# Reshaping a minibinder against RsfS

Target, ribosomal silencing factor RsfS from Candidatus Enteromonas: MIENSKMPNPAMEMSPQAKEICDFLDERKAEDIAIFDVSGISPFATYYVIATAPNHRALGAIAELLEDKLEQEGLIRGKAEGTSDSGWIIVESEDVIVHLFTSVNRKEFALEDLIAKIAGESKSRADAEN

Starting binder, 65 residues: MDEAEELFKEVDELIEKLGPKAKRLSQLNFWVDIAKKYFKDDPEDKKIAIKFLKMALPIVESALQ

Predicted starting complex, target first:
Amino acid sequence: MIENSKMPNPAMEMSPQAKEICDFLDERKAEDIAIFDVSGISPFATYYVIATAPNHRALGAIAELLEDKLEQEGLIRGKAEGTSDSGWIIVESEDVIVHLFTSVNRKEFALEDLIAKIAGESKSRADAEN
Amino acid sequence: MDEAEELFKEVDELIEKLGPKAKRLSQLNFWVDIAKKYFKDDPEDKKIAIKFLKMALPIVESALQ
């Protein structure tokens, strides 16, 4: 599996929580695990972790196990968004938001494209009120 | 009406139907709002928004249940 970092800042370091989540996902057979620094885009978290589940059943199972793990550690920050049938599940923790996709949805990976586009434009443009 | 505008309208209508349940989709809603603001004019940006909205729609639909 190739981890694909889209971070534009080479000085950024992955937090222990983000690393633990990535390792957990890898152990559970999630694929193409990528991490993004979204602190300049999202007010909710420092990192997004994006990964692919092999199928809809695995998607639901991995998300549930991750939710349970984070809840036991006191890190869970709400209920997961999406279901195994939706092909996209979002699990929010204190520092990291995890986006799990089926392979089909990951091939049309719009969220990663959206993040990359906004990150590029945010660097070149001040956020203007006018 | 182009496809991006139709998808934004459809997602907006479903989120409004959620009422108080919309709080349960805070992460999804954040990106829907970003996509609406950022990607409505340029054709290449619209392609990105369309892909995103097509993936978002089933999540909103399942939350209505």
């Amino acid at each position: 599996m190739i981890e694909n970092s889209k971070m534009p800042n080479p000085a950024m370091e992955m937090s222990p929580q983000a690393k633990e989540i990535c390792d957990f996902l890898d152990e559970r057979k999630a694929e193409d695990i990528a991490i993004f620094d979204v602190s300049g885009i999202s007010p909710f978290a420092t990192y997004y972790v994006i990964a692919t589940a092999p199928n809809h059943r695995a998607l639901g199972a991995i998300a549930e196990l991750l939710e349970d793990k984070l809840e036991q550690e006191g890190l869970i920050r709400g209920k997961a968004e999406g279901t195994s049938d939706s092909g996209w599940i979002i699990v929010e923790s204190e520092d990291v938001i995890v986006h799990l996709f089926t392979s089909v949805n990951r091939k049309e990976f719009a969220l990663e494209d959206l993040i990359a586009k906004i990150a590029g434009e945010s660097k070149s443009r001040a956020d203007a009120e006018n | 009406m182009d496809e991006a505008e139709e998808l934004f309208k459809e997602v907006d209508e479903l989120i409004e139907k959620l009422g108080p349940k919309a709080k349960r989709l805070s992460q999804l809603n954040f990106w829907v709002d970003i996509a609406k603001k950022y990607f409505k004019d340029d054709p290449e940006d619209k392609k990105i928004a369309i892909k995103f909205l097509k993936m978002a729609l089933p999540i909103v639909e399942s939350a209505l249940q």

The site on the target spans a sheet (Y48, W88, I90, E92, I97, H99), a helical flank (F109, L111, L114, K117, I118) and loops around F44 and E81. The binder meets it mainly with its third and fourth helices. All structures and effects on binding here come from computer prediction, not laboratory tests.

Replaced residues always belong to the binder, and the residues they touch to the target. Each mutant is built on and compared with the current lead, initially the starting binder.

## 1. Position 31

W31, in the third helix, hydrogen-bonds to Y48 and contacts I41, L111, L114, I115 and I118. Is binding gained or reduced with W to F at position 31?

Prediction: Gained, and this mutant becomes the current lead. F31 rests against W88 and L111, the binder shifts, and its Q27 takes over the hydrogen bond to the target's Y48. The smaller ring may let the helix settle more comfortably.

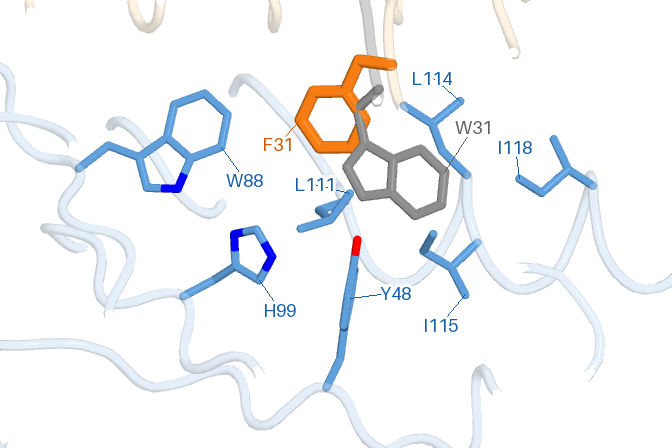
W to F at position 31 near target Y48, W88 and L111, with the old side chain gray, the new one orange and target residues blue. In every panel, a dashed line is a polar contact in that particular model; the discussion ignores those that don't recur across predictions.

## 2. Position 51

K51, in the fourth helix, lies against L114. Will K to R at position 51 let the binder engage the target more strongly?

Prediction: No, about as strongly, so K51 stays. Arginine keeps that contact and adds hydrogen bonds to the backbone of F109 and A110, perhaps merely replacing bonds to water.

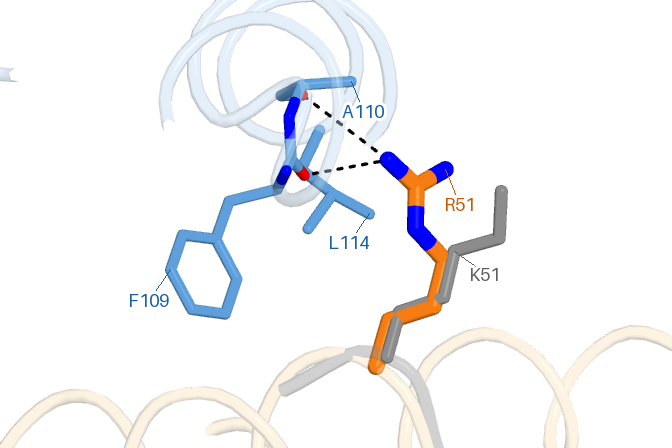
K to R at position 51, with target F109, A110 and L114.

## 3. Positions 25, 31, 38 and 55

L25 touches E81, F31 touches W88 and L111, Y38 touches I118, and M55 touches W88, F109, L111 and L114. Which way does binding move with L to M at position 25, F to L at 31, Y to F at 38 and M to L at 55?

Prediction: Downward, and the lead stands. The binder shifts and M25 only grazes E81. L31 and L55 both lose L111, although L55 reaches F101 and N105. No single replacement can be blamed.

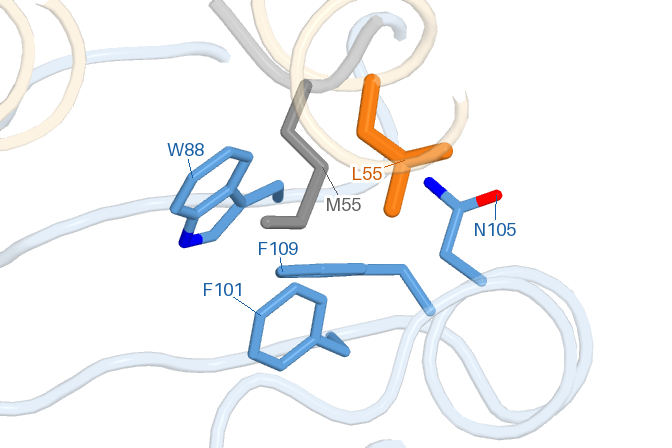
M to L at position 55, with target W88, F101, N105 and F109 and the old binder overlaid on the new pose.

## 4. Position 30

F30, in the third helix, nestles against I41, S42, F44 and Y48. Is the mutant with F to Y at position 30 a stronger binder?

Prediction: No, it is weaker, so F30 stays. Tyrosine hydrogen-bonds to the I41 backbone and touches P43 but leaves Y48. Accommodating the hydroxyl may pull the ring from its best position.

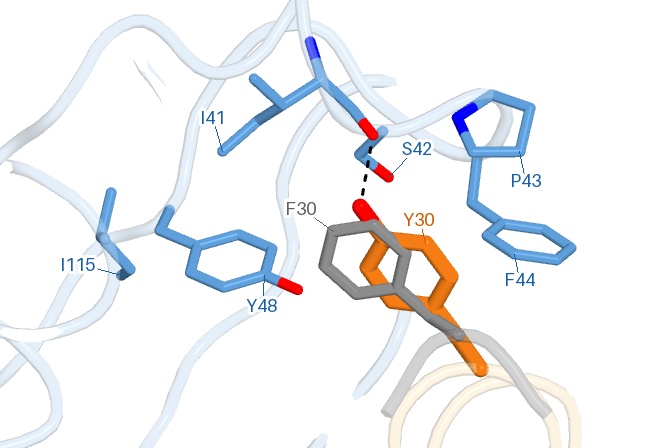
F to Y at position 30, with target I41, P43, F44 and Y48.

## 5. Positions 25, 31, 54 and 59

L25 meets E81, F31 meets W88 and L111, K54 grazes F109, and I59 meets W88 and I90. Is binding gained or reduced with L to T at position 25, F to Y at 31, K to G at 54 and I to Q at 59?

Prediction: Greatly reduced, with no reliable placement on the target, and the lead stands. Polar groups at greasy contacts and a helix-loosening glycine could each contribute.

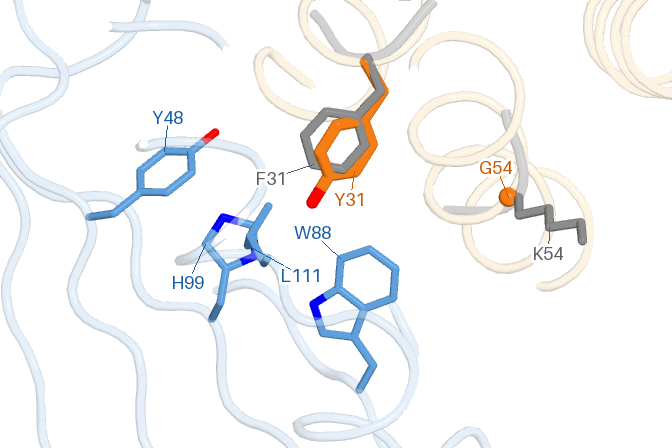
F to Y at position 31 and K to G at 54, overlaid on the earlier pose near target Y48, W88 and L111.

## 6. Position 48

The binder's I48, in the fourth helix, leans on K117. Will I to M at position 48 strengthen its hold?

Prediction: No, it holds about as strongly, so I48 stays. Methionine also reaches L114 and I118, but binder Q27 loses packing against Y48 and H99, which may offset the gain.

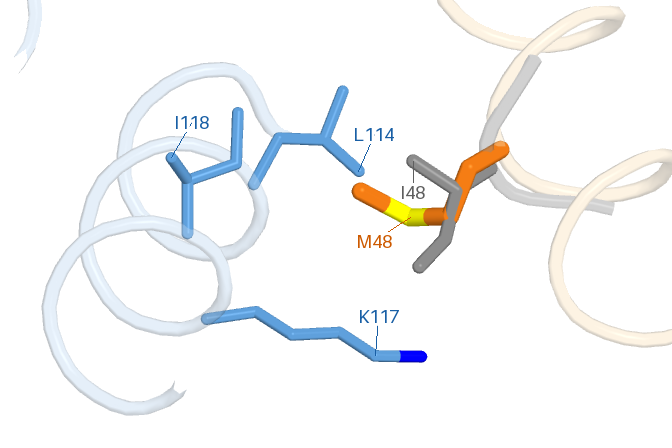
I to M at position 48, with target L114, K117 and I118.

## 7. Position 55

M55 extends from the fourth helix among W88, F109, L111 and L114. In which direction does M to A at position 55 move binding?

Prediction: Steeply downward, so M55 stays. No dependable bound arrangement emerges. Alanine probably leaves this hydrophobic hollow unfilled, removing a central anchor.

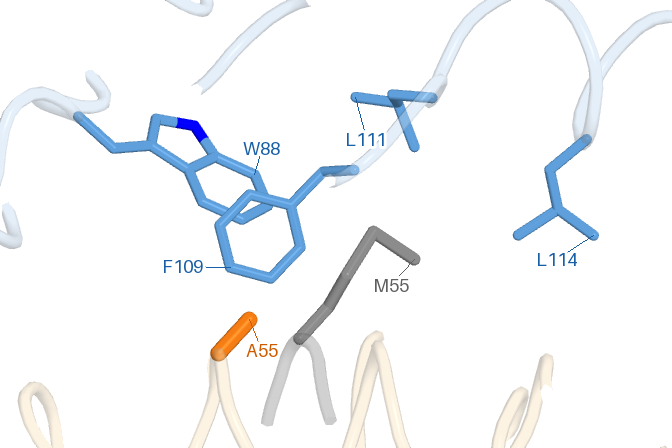
M to A at position 55, with target W88, F109, L111 and L114.

## 8. Position 30

F30 covers I41, S42, F44 and Y48. Does F to S at position 30 make a stronger binder?

Prediction: No, a weaker one, and F30 is kept. Serine touches only F44. Together with the tyrosine result, this suggests that the patch prefers a large, wholly nonpolar side chain.

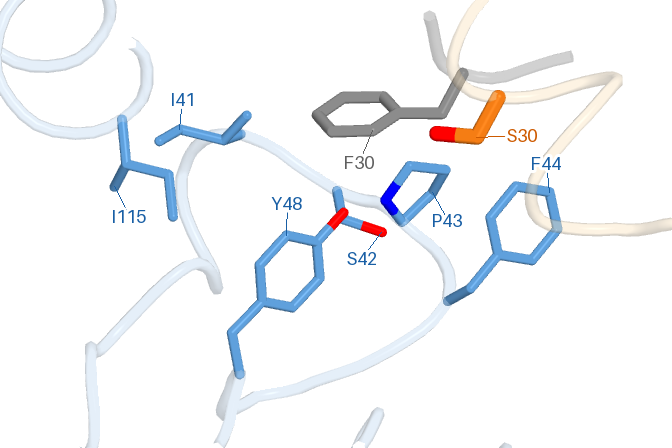
F to S at position 30, with target I41, S42, F44 and Y48.

## 9. Position 51

The positively charged K51 contacts L114. Is binding gained or reduced with K to D at position 51?

Prediction: Neither; it is essentially unchanged, and K51 stays. Aspartate still touches L114, while binder D45 loses a salt bridge to the target's R125. With lysine, arginine and aspartate faring alike, charge seems unimportant at 51.

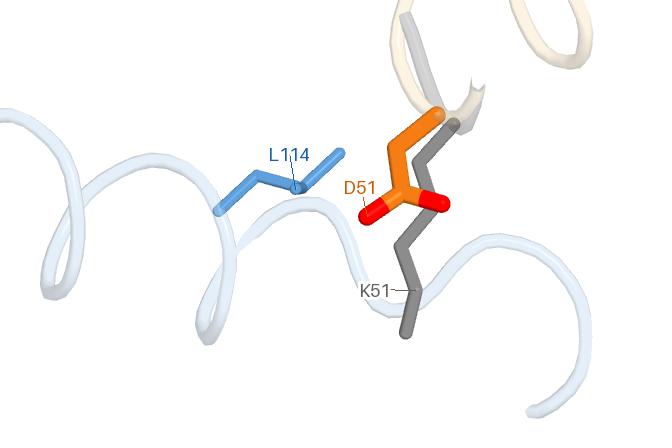
K to D at position 51, with target L114.

## 10. Position 50

I50, in the fourth helix, makes no lasting target contact. Will I to V at position 50 let the binder engage more strongly?

Prediction: No, about as strongly, so I50 stays. Valine also stays clear of the target, which likely explains why losing one carbon matters little.

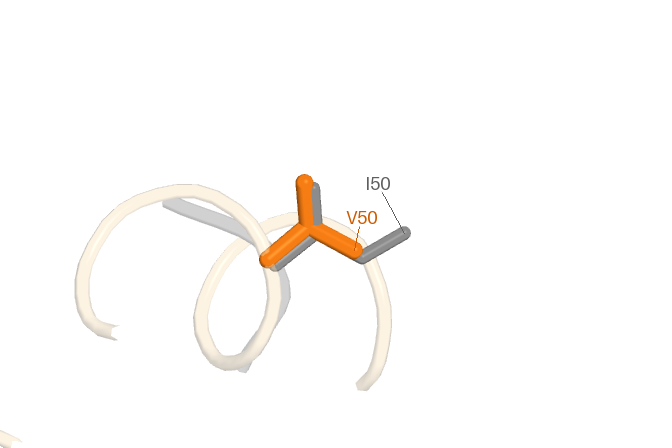
I to V at position 50, with no target residue near enough to draw.

## 11. Position 58

P58, in the fourth helix, rests on W88. Which way does binding move with P to H at position 58?

Prediction: Sharply upward, making this mutant the current lead. H58 keeps W88, adds F109 and hydrogen-bonds to the S86 backbone. Its polar ring seems suited to a spot where aromatic residues meet exposed backbone, and removing proline may also steady the helix.

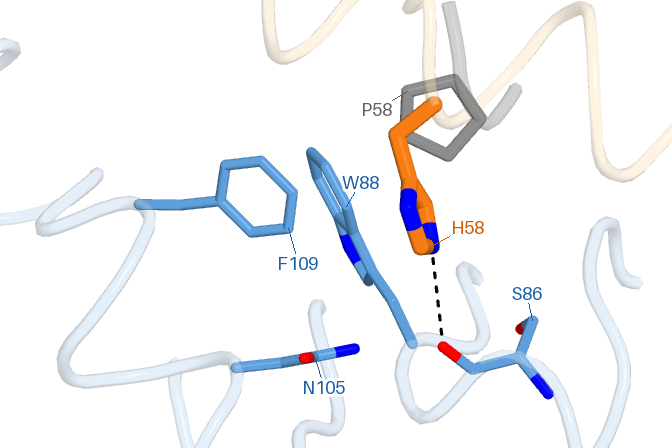
P to H at position 58, with target S86, W88 and F109.

## 12. Positions 25, 31, 48 and 55

L25 contacts E81, I48 contacts K117, and F31 and M55 share W88 and L111, with M55 also reaching F109 and L114. Is the mutant with L to F at position 25, F to L at 31, I to K at 48 and M to L at 55 a stronger binder?

Prediction: No, it is far weaker and cannot be placed with confidence, so the lead stands. The two leucines may fit poorly, and binder K48 may repel target K117, but these effects cannot be separated.

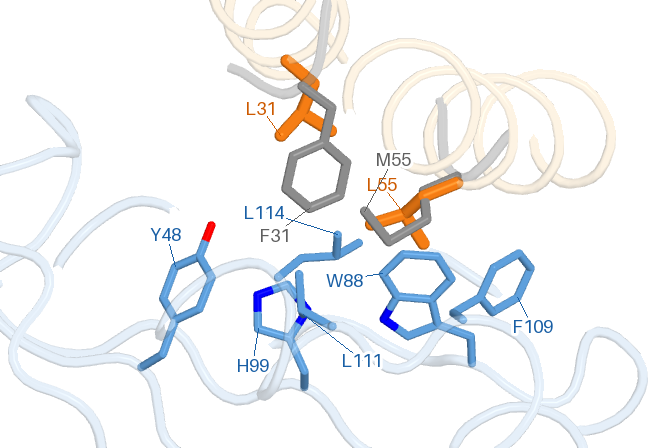
M to L at position 55 and F to L at 31, overlaid on the earlier pose near target W88, F109 and L111.

## 13. Position 27

Q27, in the third helix, hydrogen-bonds to Y48 and lies against I90, I97 and H99. Is binding gained or reduced with Q to H at position 27?

Prediction: Greatly reduced, so Q27 stays. Histidine hydrogen-bonds to E92 and, through the backbone, to E81, but gives up Y48 and H99. In this setting the exchange appears costly.

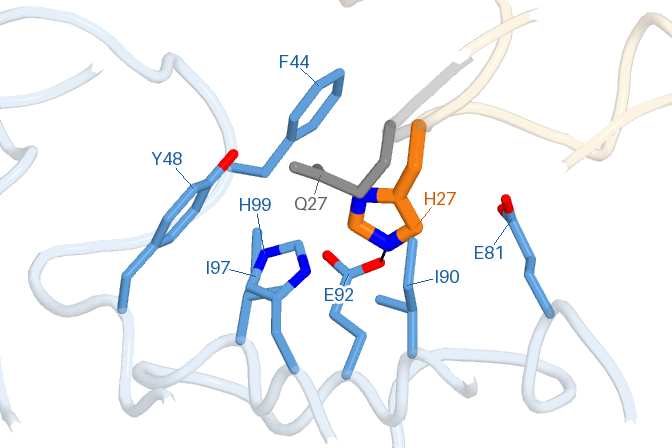
Q to H at position 27, with target Y48, E81, E92 and H99.

## 14. Position 59

I59, in the fourth helix, now touches only W88. Will I to L at position 59 tighten the binder's grip?

Prediction: No, it grips about as well, so I59 stays. Leucine adds I90, and binder Q27 and L28 gain backbone hydrogen bonds to E81. These new contacts bring no clear benefit.

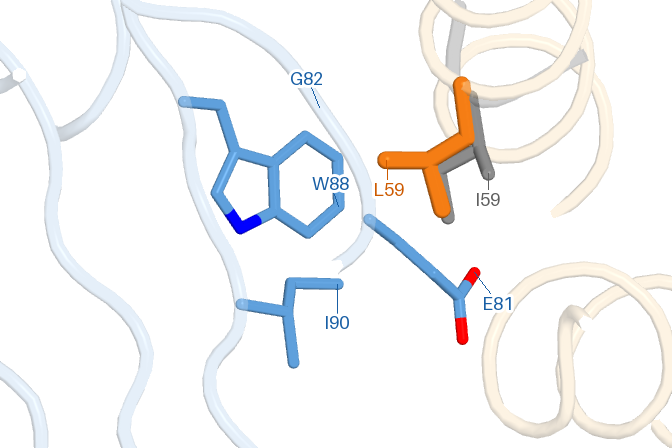
I to L at position 59, with target E81, W88 and I90.

## 15. Positions 31, 37, 51 and 58

F31 touches W88 and L111, K37 has no regular partner, K51 touches L114, and H58 engages S86, W88 and F109. Which way does binding go with F to L at position 31, K to E at 37, K to Q at 51 and H to P at 58?

Prediction: Far downward, and the lead stands. The binder shifts, E37 forms a salt bridge with R125, Q51 moves to F109, L31 keeps only W88, and P58 touches only S86. Losing histidine plausibly contributes, given mutant 11, though the other replacements may too.

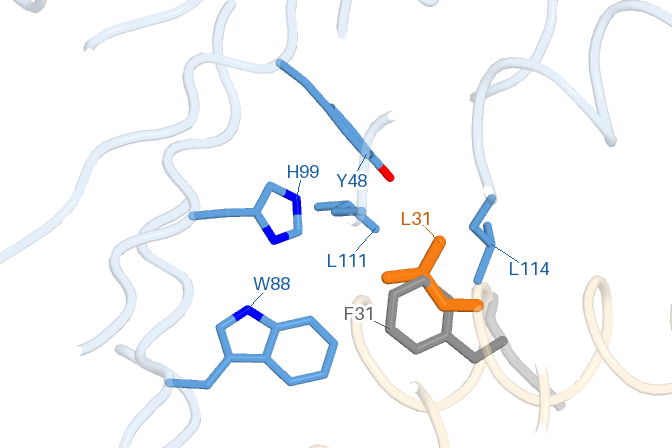
F to L at position 31, with target Y48, W88 and L111.

## 16. Position 27

Q27 reaches across I90, I97 and H99 and bonds to Y48. Does Q to A at position 27 give a stronger binder?

Prediction: No, a much weaker one, so Q27 is kept. Alanine retains only I90 and adds a backbone hydrogen bond to E92, while binder H58 loses its bond to S86. A methyl group is probably too small for this stretch of sheet.

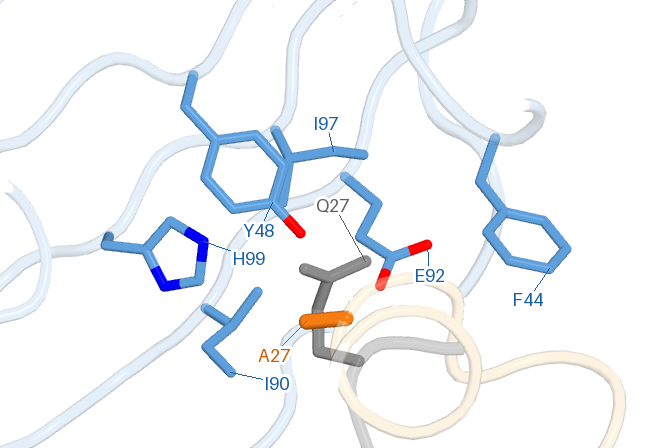
Q to A at position 27, with target Y48, I90, E92 and I97.

## 17. Positions 27, 28, 59 and 62

Q27 bonds to Y48, L28 has no consistent partner, I59 touches W88, and S62 brushes G82, T83 and S86. Is binding gained or reduced with Q to H at position 27, L to M at 28, I to L at 59 and S to A at 62?

Prediction: Gained, and this mutant becomes the current lead. H27 hydrogen-bonds to E92 and packs against F44, I90 and I97. The backbones of H27 and M28 bond to E81, L59 adds I90, and A62 sits against G82. Alone, H27 is harmful and L59 neutral, so the benefit seems to depend on context in a way the contacts do not fully explain.

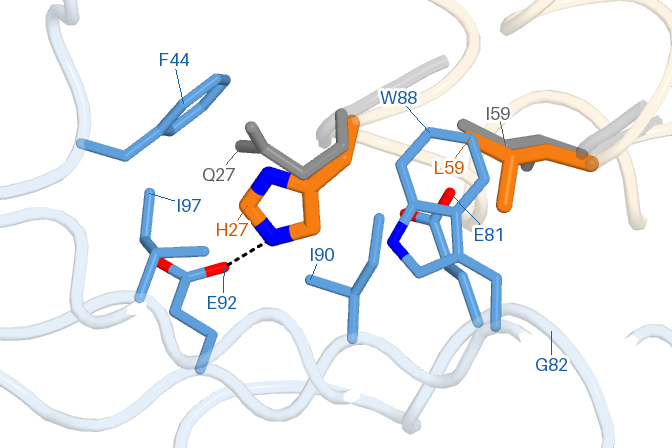
Q to H at position 27 and I to L at 59, with target F44, E81, W88, I90 and E92.

## 18. Positions 25, 48, 55 and 59

L25 meets E81, I48 meets K117, M55 sits among W88, F109, L111 and L114, and L59 meets W88 and I90. Will L to I at position 25, I to L at 48, M to F at 55 and L to M at 59 let the binder engage more strongly?

Prediction: No, far less strongly, with no trustworthy bound structure, so the lead stands. A rigid ring at 55 might crowd the hollow, but it is not tested alone.

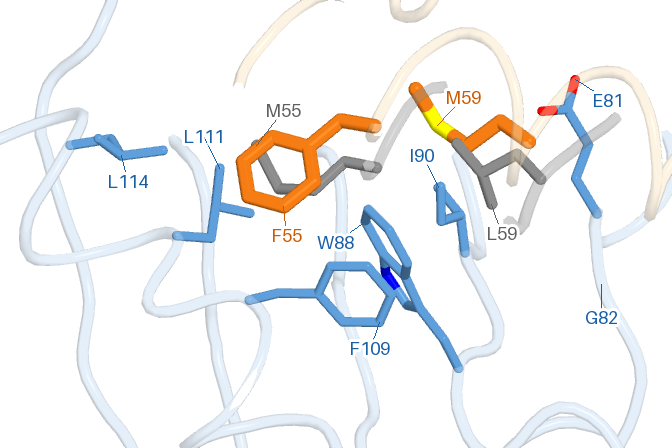
M to F at position 55 and L to M at 59, with target W88, I90, F109 and L111.

## 19. Position 31

F31 now contacts only W88. Which way does binding move with F to M at position 31?

Prediction: Neither way appreciably, so F31 stays. Methionine makes the same contact, suggesting that hydrophobic bulk suffices here without a ring.

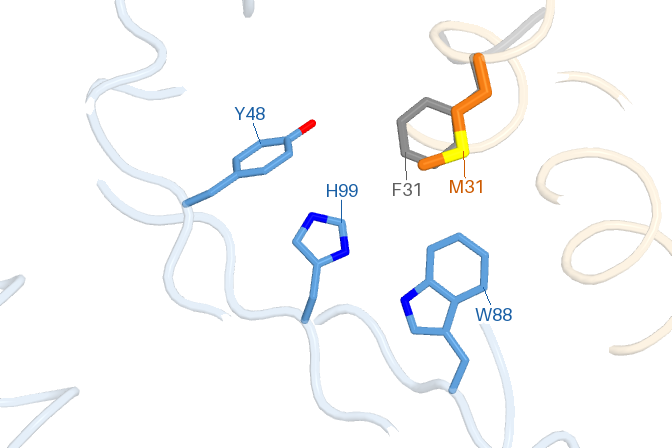
F to M at position 31, with target Y48, W88 and H99.

## What the target wants

The best design overall is mutant 17: MDEAEELFKEVDELIEKLGPKAKRLSHMNFFVDIAKKYFKDDPEDKKIAIKFLKMALHLVEAALQ

It carries H27, M28, F31, H58, L59 and A62, has a confidently modelled interface, and is predicted to bind far better than the starting binder.

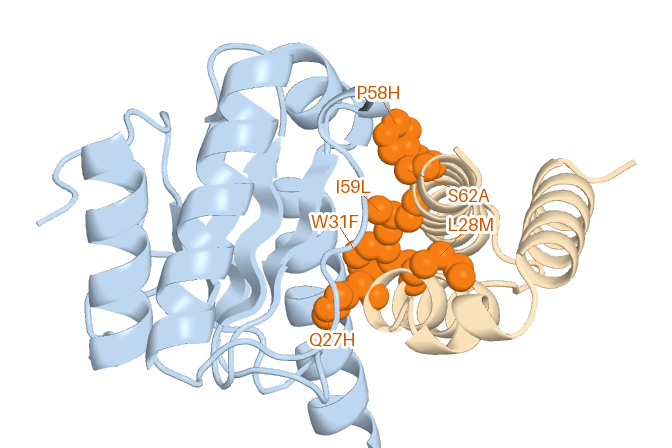
The final complex, with the target pale blue, the binder pale orange and side chains that differ from the start as orange spheres.

The predictions favor surrounding the target's W88 with binder side chains: phenylalanine or methionine at 31, methionine at 55, leucine or isoleucine at 59, and histidine at 58, which also bonds to the S86 backbone. They favor phenylalanine at 30 against the target's I41 to F44 loop. Position 27 appears to need a sizeable hydrogen-bonding side chain, with glutamine preferred unless histidine comes with M28, L59 and A62. Binder positions 48, 50 and 51 tolerate the single replacements tried.

The predictions disfavor alanine at 27 or 55, serine or tyrosine at 30, tryptophan at 31 and proline at 58. Every mutant that loses M55 fares worse, though only alanine is tested alone. Extra hydrogen bonds or salt bridges do not by themselves promise stronger predicted binding.